# Nanobody substitutions against a DUF3870 domain protein

The target was a DUF3870 domain-containing protein from Actinomycetes.

Target sequence: MYGDDRIQQVLRNPRVVLVSGYARLPDSVASHSQYQRLGVVLAVDTADGRVVAADTTLLTELARDFFRALVEGESVTEDVAELVRRVQTRYAGQSGAALTTALRRCLETYVQLREGDQLPADPGVGQEARP

Starting nanobody, numbered sequentially along the chain: QVQLQESGGGLVQAGGSLRLSCAKSGRSRGIVTMGWFRQAPGKEREFVAAIGLLQDTTNYADSVKGRFTILRDKGMNTAYLQMNSLEPEDTAVYYCAASQSLKPRREDFLFWGQGTQVTVSS

Structure prediction before any mutation:
């Protein structure tokens, strides 16, 4: 079975949502006239919180494939810190801080979607409180 | 099961500083917020500070703003409470707490540590 057919079938599933996060690259290029940004996207099956596909704007295919191998199949709802830590410890490049920041922003977006789906439809009722 | 363990409590003179740590261990269970509460003798437990682990947003009780700072480690397993300019009124048992909500209400903190005593002498 080729992965392209499986990916397209998974992505067409209406349970799957795409979340994205971006971060500025904090190394030398941030001071130039053109800002460089690192993007992470995750396709998440909302039934179980598992990453069914992932991609990044890392420059090399090996780096993108390595990121996919770290996060695909993993739950974004079971151990959020472990997922972030895995990427932090396994990606030793200078873009590592930006990669983990972009990943955290993806995860924040997913949790926001899930909390919104779980809230009553009653307008004007704030369900989240300040700590 | 997630476990929260506080450390760093103790006796300090008024005007002094203390840093509390809370280590989260075990399965995270979707925890995305960590915070601190405190309870003085004969009083109800009150909110002190919280930090969002994904977004790094912080929130503080008015009584500690400008004096206390909540921080986290890069691995998202430890929260710290830096307490400066301590006053005798800060004397309490400090509890670490955690929530699966991004902006938790008090009742959304479902995981609690055992507490660490902070005593501020005049």

Every structure and binding outcome here came from prediction, and nothing was measured.

Mutant 1. The starting design received S28T and G30M in CDR1, D56E in CDR2 and K103W in CDR3. Predicted binding was much weaker. Binder Ser28 had rested against target Asp79, Gly30 had made a backbone hydrogen bond with target Thr77, and Asp56 had formed a salt bridge with target Arg104, while Lys103 had no steady partner. The mutant could not be placed reliably on the target, and no single substitution could be blamed.

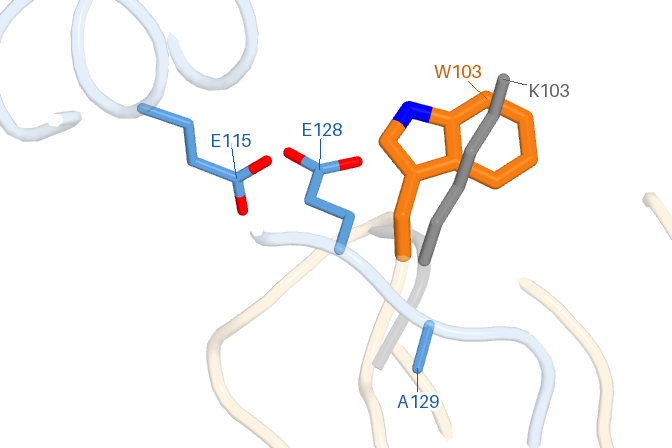
K103W overlaid on the earlier pose near target Glu115, Glu128 and Ala129, with the old side chain gray, the new one orange and target residues blue. The close-ups each come from a single predicted structure, whose polar contacts are dashed; the text follows the consensus of the predictions, so the two can differ.

Mutant 2. S28L in CDR1 was combined with L102P, P104S and F109Y in CDR3. The modelled interface deteriorated sharply, leaving no dependable binding mode. Binder Leu102 had lain against target Glu108, Val111 and Gln112, with its backbone hydrogen-bonded to Glu115. Proline lacks a backbone NH and may have broken that bond. Binder Phe109 and, more faintly, Pro104 had met the target's terminal Pro131, so their replacement could also have contributed.

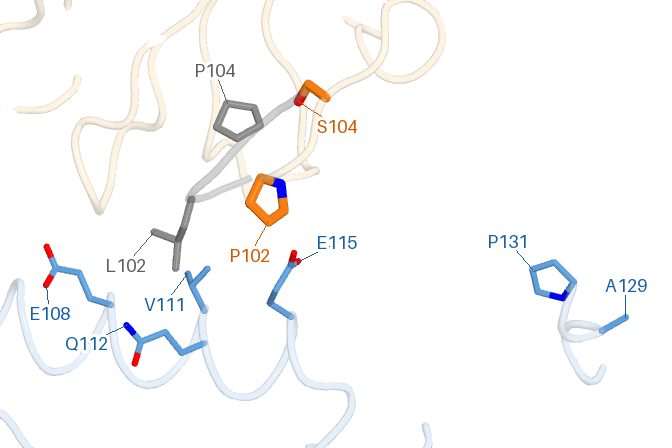
L102P and P104S, with target Glu108, Val111, Gln112, Glu115 and Pro131.

Mutant 3. This mutant carried L53R, Q55F and N59G in CDR2 and F109L in CDR3. It was a far poorer predicted binder than the start, and its position on the target was uncertain. The backbone of binder Leu53 had hydrogen-bonded to target Arg104, so an arginine there may have brought like charges together. Binder Gln55 and Asn59 had made only glancing contacts, and Phe109 had leaned on target Pro131.

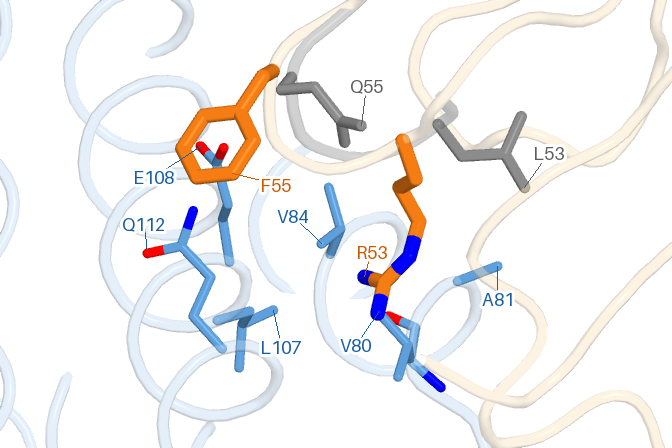
Q55F and L53R overlaid on the earlier pose, with target Val80, Val84, Leu107 and Glu108.

Mutant 4. I31V in CDR1, D56E in CDR2, and S101N and R105I in CDR3 were made together. The set was predicted to be very harmful. It altered two polar links, binder Asp56 to target Arg104 and binder Ser101 to target Glu115. Longer side chains might have misaligned either, but no trustworthy complex emerged to show it. Binder Ile31 had only brushed target Val80, and binder Arg105 had no regular contact.

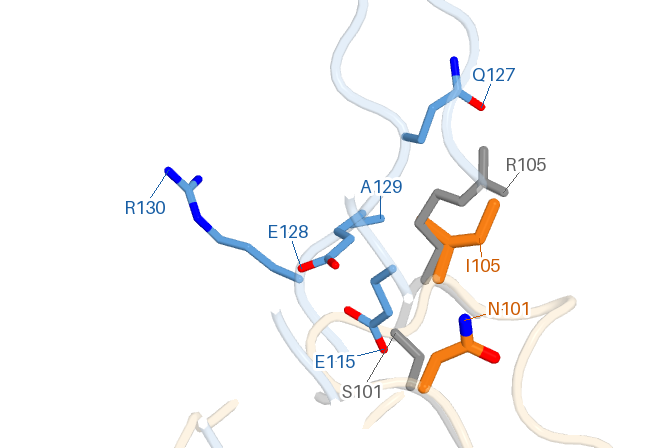
R105I and S101N on the earlier pose, near target Glu115 and Gln127 to Arg130.

Mutant 5. The substitutions were L54D and Q55L in CDR2 and Q100K in CDR3. Predicted binding fell far below that of the running best, with no settled placement. Binder Leu54 had nestled against target Arg104, Leu107 and Glu108, whereas Gln55 and Gln100 had been peripheral. Aspartate would put a negative charge beside a hydrophobic leucine and an acidic glutamate, a plausible cause of the loss, though it was not tested alone.

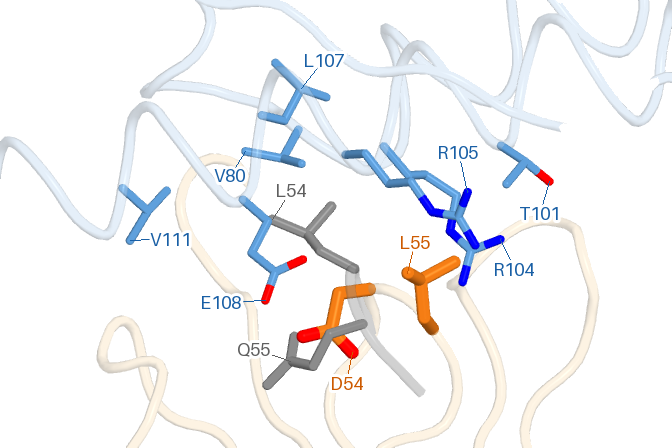
L54D and Q55L on the earlier pose, with target Val80, Arg104, Arg105, Leu107 and Glu108.

Mutant 6. S28Q in CDR1 accompanied L54F and Q55Y in CDR2 and S101D in CDR3. The result was a much poorer predicted binder whose contacts could not be assigned. Adjacent aromatic rings may have crowded the target helix where binder Leu54 had fitted. Aspartate at binder position 101 also replaced a hydrogen-bond partner of target Glu115 with a charge likely to repel it.

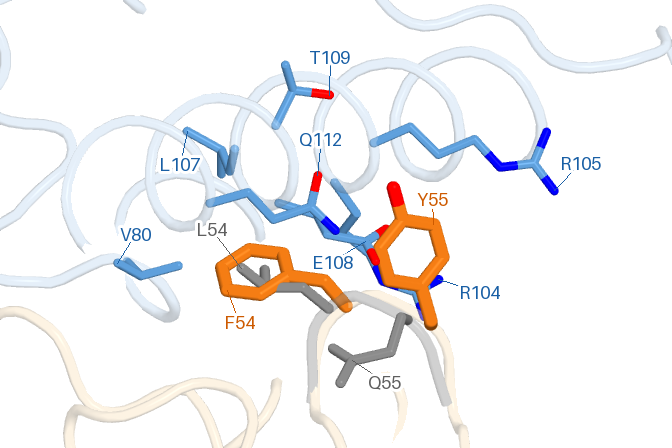
L54F and Q55Y on the earlier pose, with target Arg104, Arg105, Leu107 and Glu108.

Mutant 7. G30A in CDR1, L53S and Q55L in CDR2, and F109W in CDR3 were introduced. The modelled interface deteriorated badly and lost any clear arrangement. Binder Gly30 and Leu53 had bonded through their backbones to target Thr77 and Arg104, respectively, and Phe109 had touched target Pro131. Backbone bonds depend on loop shape, which the new side chains may have disturbed.

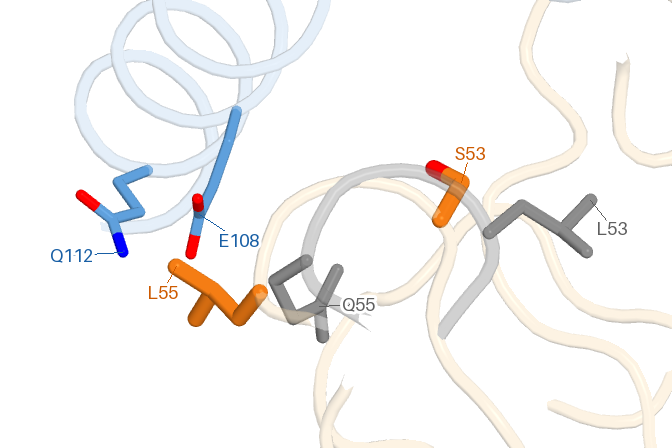
Q55L and L53S on the earlier pose, with target Glu108 and Gln112.

Mutant 8. The substitutions were S28A in CDR1, Q55L in CDR2 and L102T in CDR3. Predicted binding was stronger, and this mutant became the running best. Binder Ala28 kept the contact with target Asp79. Where Gln55 had only grazed the target, Leu55 lay against target Arg105 and Glu108, probably using the nonpolar stems of those charged side chains. Binder Thr102 retained leucine's contacts and added a hydrogen bond to target Glu115, as its hydroxyl allows.

The nanobody also shifted, bringing its Val32 onto target Val111 and losing the bond between its Lys74 backbone and target Gln88. Credit could not be divided among the substitutions. Q55L had also appeared in mutants 5 and 7, which showed that a failed combination need not rule out each of its members.

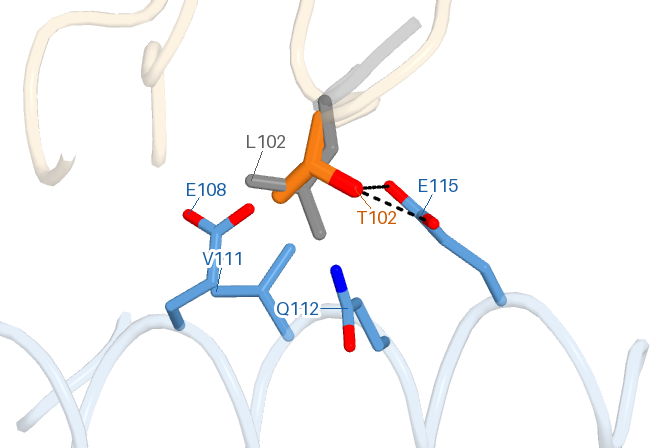
L102T, with target Glu108, Val111, Gln112 and Glu115.

Mutant 9. The new running best received R27L and G30Y in CDR1 and L54I in CDR2. Together they were predicted to be very harmful, and no reliable complex formed. Binder Arg27 had made little contact, but Gly30 had bonded backbone to backbone with target Thr77 and Glu78, and Leu54 had sat among target Val80, Arg104, Leu107 and Glu108. Tyrosine may have obstructed the close approach of the loops, or isoleucine's different branching may have fitted poorly.

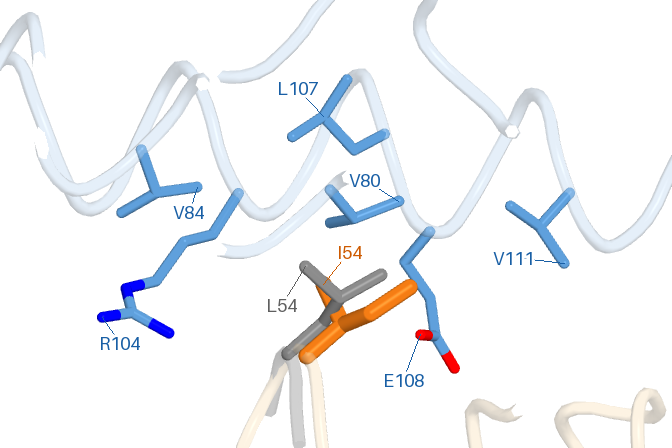
L54I, with target Val80, Val84, Arg104, Leu107, Glu108 and Val111.

Mutant 10. L54G was made alone in CDR2. Predicted binding was far weaker, and the nanobody no longer had a well-defined position. Glycine removed the side chain that had filled the space by target Val80 and Leu107, and may have loosened the backbone that bonded to target Arg104. This single substitution showed directly that the modelled interface depended on binder Leu54.

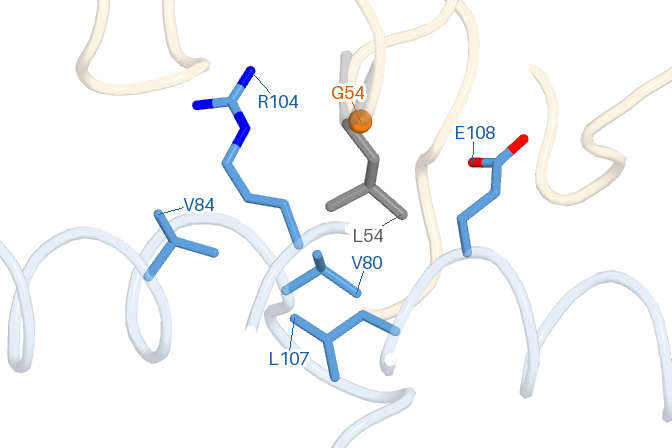
L54G on the earlier pose, with target Val80, Val84, Arg104, Leu107 and Glu108.

Mutant 11. T102G was the only substitution, in CDR3. The modelled interface deteriorated greatly. Binder Gly102 kept the backbone hydrogen bond to target Glu115 but lost threonine's side-chain bond, along with its contacts with target Glu108, Val111 and Gln112. The nanobody moved and its Val32 reached target Val80, which did not compensate. The backbone bond alone appeared insufficient at this position.

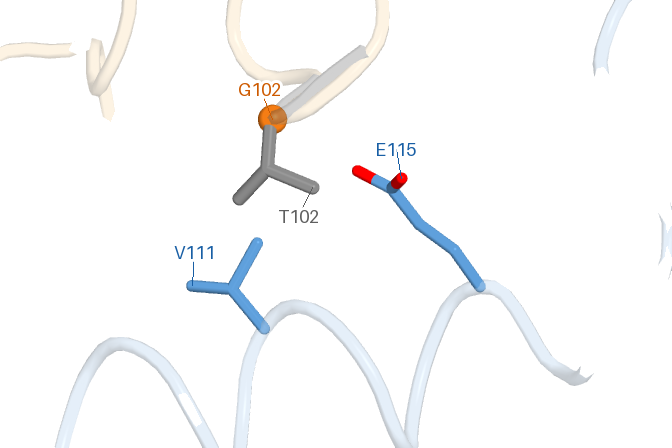
T102G, with the old binder overlaid on the new pose beside target Val111 and Glu115.

Mutant 12. A28D and V32H in CDR1 were paired with T102S and K103I in CDR3. This was a far poorer predicted binder, with no credible placement. Aspartate at binder position 28 would face the like charge of target Asp79, and histidine at 32 would bring a larger, polar ring to target Val111. Serine kept the hydroxyl of binder Thr102 but not its methyl group, while Lys103 had been marginal to the interface. Any of these could have contributed.

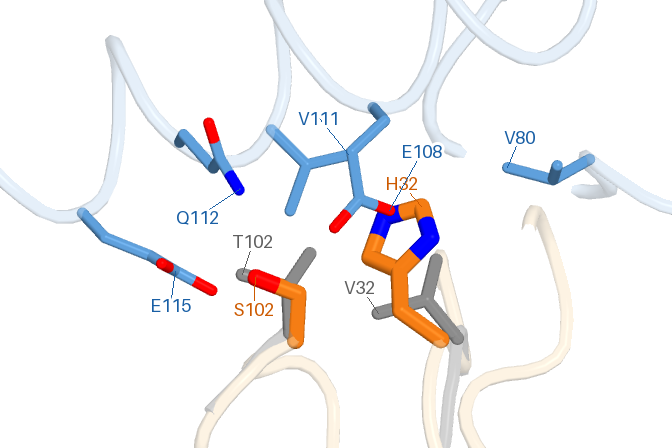
T102S and V32H on the earlier pose, with target Val80, Glu108, Val111, Gln112 and Glu115.

Mutant 13. R29N in CDR1 was combined with K103R, R106Q and L110A in CDR3. The modelled interface improved, and all four were carried into the running best. Like their predecessors, binder Asn29 only skimmed target Glu78, and Arg103 only skimmed target Gln112 and Glu115. Binder positions 106 and 110 had no lasting contact before or after. Elsewhere, binder Val32 now met target Val80 as well as Val111. The contacts of the substituted residues did not explain the gain.

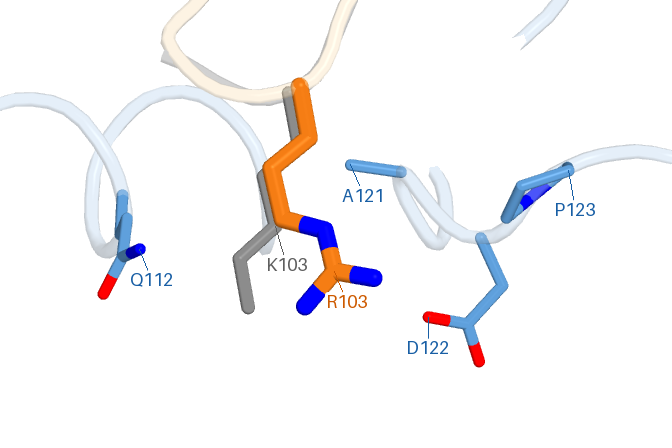
K103R, with the old binder overlaid on the new pose near target Gln112, Ala121, Asp122 and Pro123.

Mutant 14. This mutant carried G30S and V32K in CDR1 and L54F in CDR2. Predicted binding was much weaker, and the complex was too uncertain to read. Lysine would put a charge where binder Val32 had met the hydrophobic target residues Val80 and Val111. Serine may have disturbed the backbone bond from binder Gly30 to target Glu78, and phenylalanine may have been too bulky for the Leu54 site.

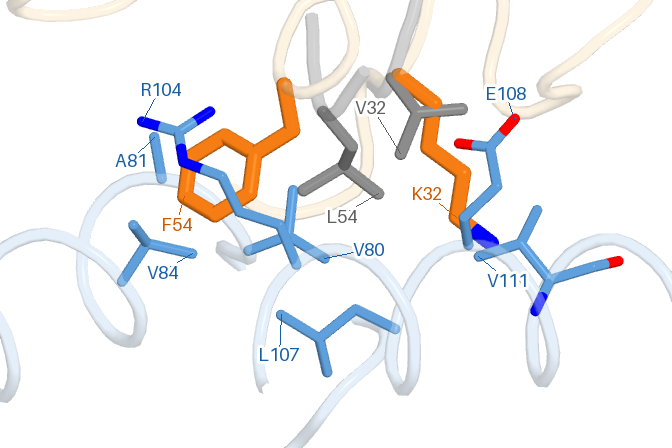
L54F and V32K on the earlier pose, with target Val80, Arg104, Leu107, Glu108 and Val111.

Mutant 15. D56E was made alone in CDR2. It was predicted to be helpful and joined the running best. Binder Asp56 had by now lost its original salt bridge to target Arg104, and Glu56 had no steady partner either. Elsewhere, binder Arg27 gained a salt bridge to target Glu78, and framework Met76 gained contact with target Val80. The benefit seemed indirect, by a route the contacts did not reveal. In mutants 1 and 4, the same substitution had come with others and on a different background.

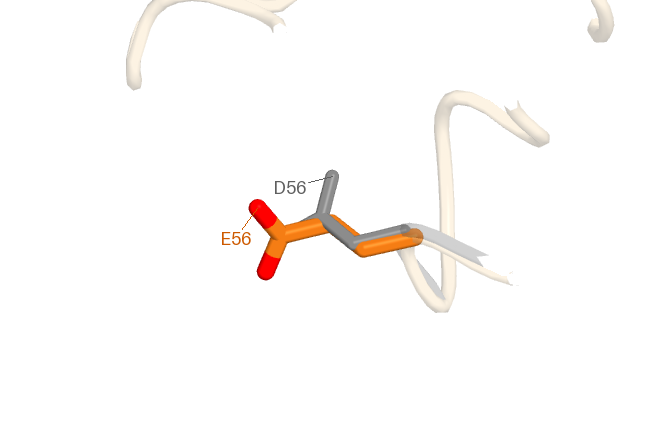
D56E, with no target residue near enough to be drawn.

Mutant 16. N29Y in CDR1, L54H in CDR2 and Q100Y in CDR3 were introduced together. The modelled interface deteriorated severely, and no definite binding mode remained. Binder Asn29 and Gln100 had only light contacts, whereas Leu54 still sat among target Val80, Arg104, Leu107 and Glu108. A polar ring in that partly hydrophobic site was the likeliest cause, although the tyrosines could not be excluded.

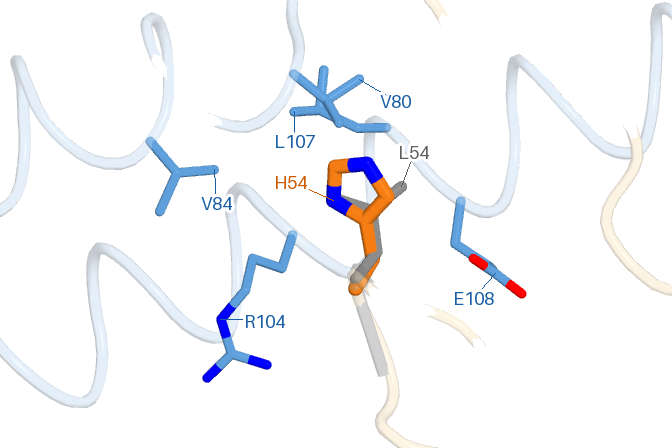
L54H on the earlier pose, with target Val80, Val84, Arg104, Leu107 and Glu108.

Mutant 17. L55H was the only substitution, in CDR2. It gave a far poorer predicted binder that could not be positioned with confidence. Binder Leu55 had lain across target Arg104, Arg105 and Glu108. Although these residues are charged, their hydrocarbon stems apparently suited an aliphatic side chain better than a flat, polar ring.

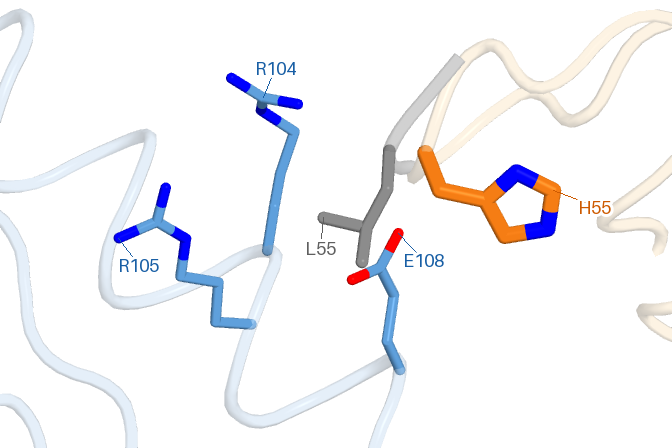
L55H, with target Arg104, Arg105 and Glu108.

The best design overall was mutant 15, which carried S28A, R29N, Q55L, D56E, L102T, K103R, R106Q and L110A. It was a far better predicted binder than the start, and its interface was modelled with confidence.

Final sequence: QVQLQESGGGLVQAGGSLRLSCAKSGRANGIVTMGWFRQAPGKEREFVAAIGLLLETTNYADSVKGRFTILRDKGMNTAYLQMNSLEPEDTAVYYCAASQSTRPRQEDFAFWGQGTQVTVSS

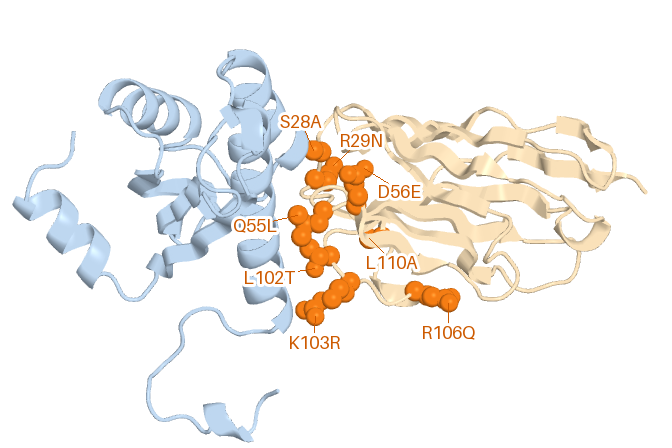
The whole final complex, with the target pale blue, the binder pale orange and side chains that differ from the start as orange spheres.

Against this target, the predictions favored aliphatic side chains on the helical surface around target Val80, Leu107 and Val111, flanked by polar links. Single substitutions gave the firmest evidence for binder Leu54, Leu55 and Thr102. Position 54 favored leucine, and every mutant that replaced it fared much worse. Position 55 favored leucine along the target's charged side chains, and position 102 favored threonine, which both packed against the helix and hydrogen-bonded to target Glu115.

Support for other positions came only from contacts and combined substitutions. Binder Val32 covered target Val80 and Val111, binder Met76 covered target Val80, Ala81 and Val84, and binder Ser101 offered a small hydrogen-bond donor to target Glu115. At the target's acidic loop, Glu78 and Asp79, the favored design presented a positive Arg27, a small Ala28 and a Gly30 that paired backbone to backbone.

The predictions argued against glycine at binder positions 54 and 102 and histidine at 55. Less certainly, they disfavored any side chain at 30, large polar or charged residues at 32, rings or charges at 54, and acidic residues facing target Asp79 or Glu115. With the central contacts preserved, they favored some substitutions at or beyond the edge of the interface, including glutamate at binder position 56.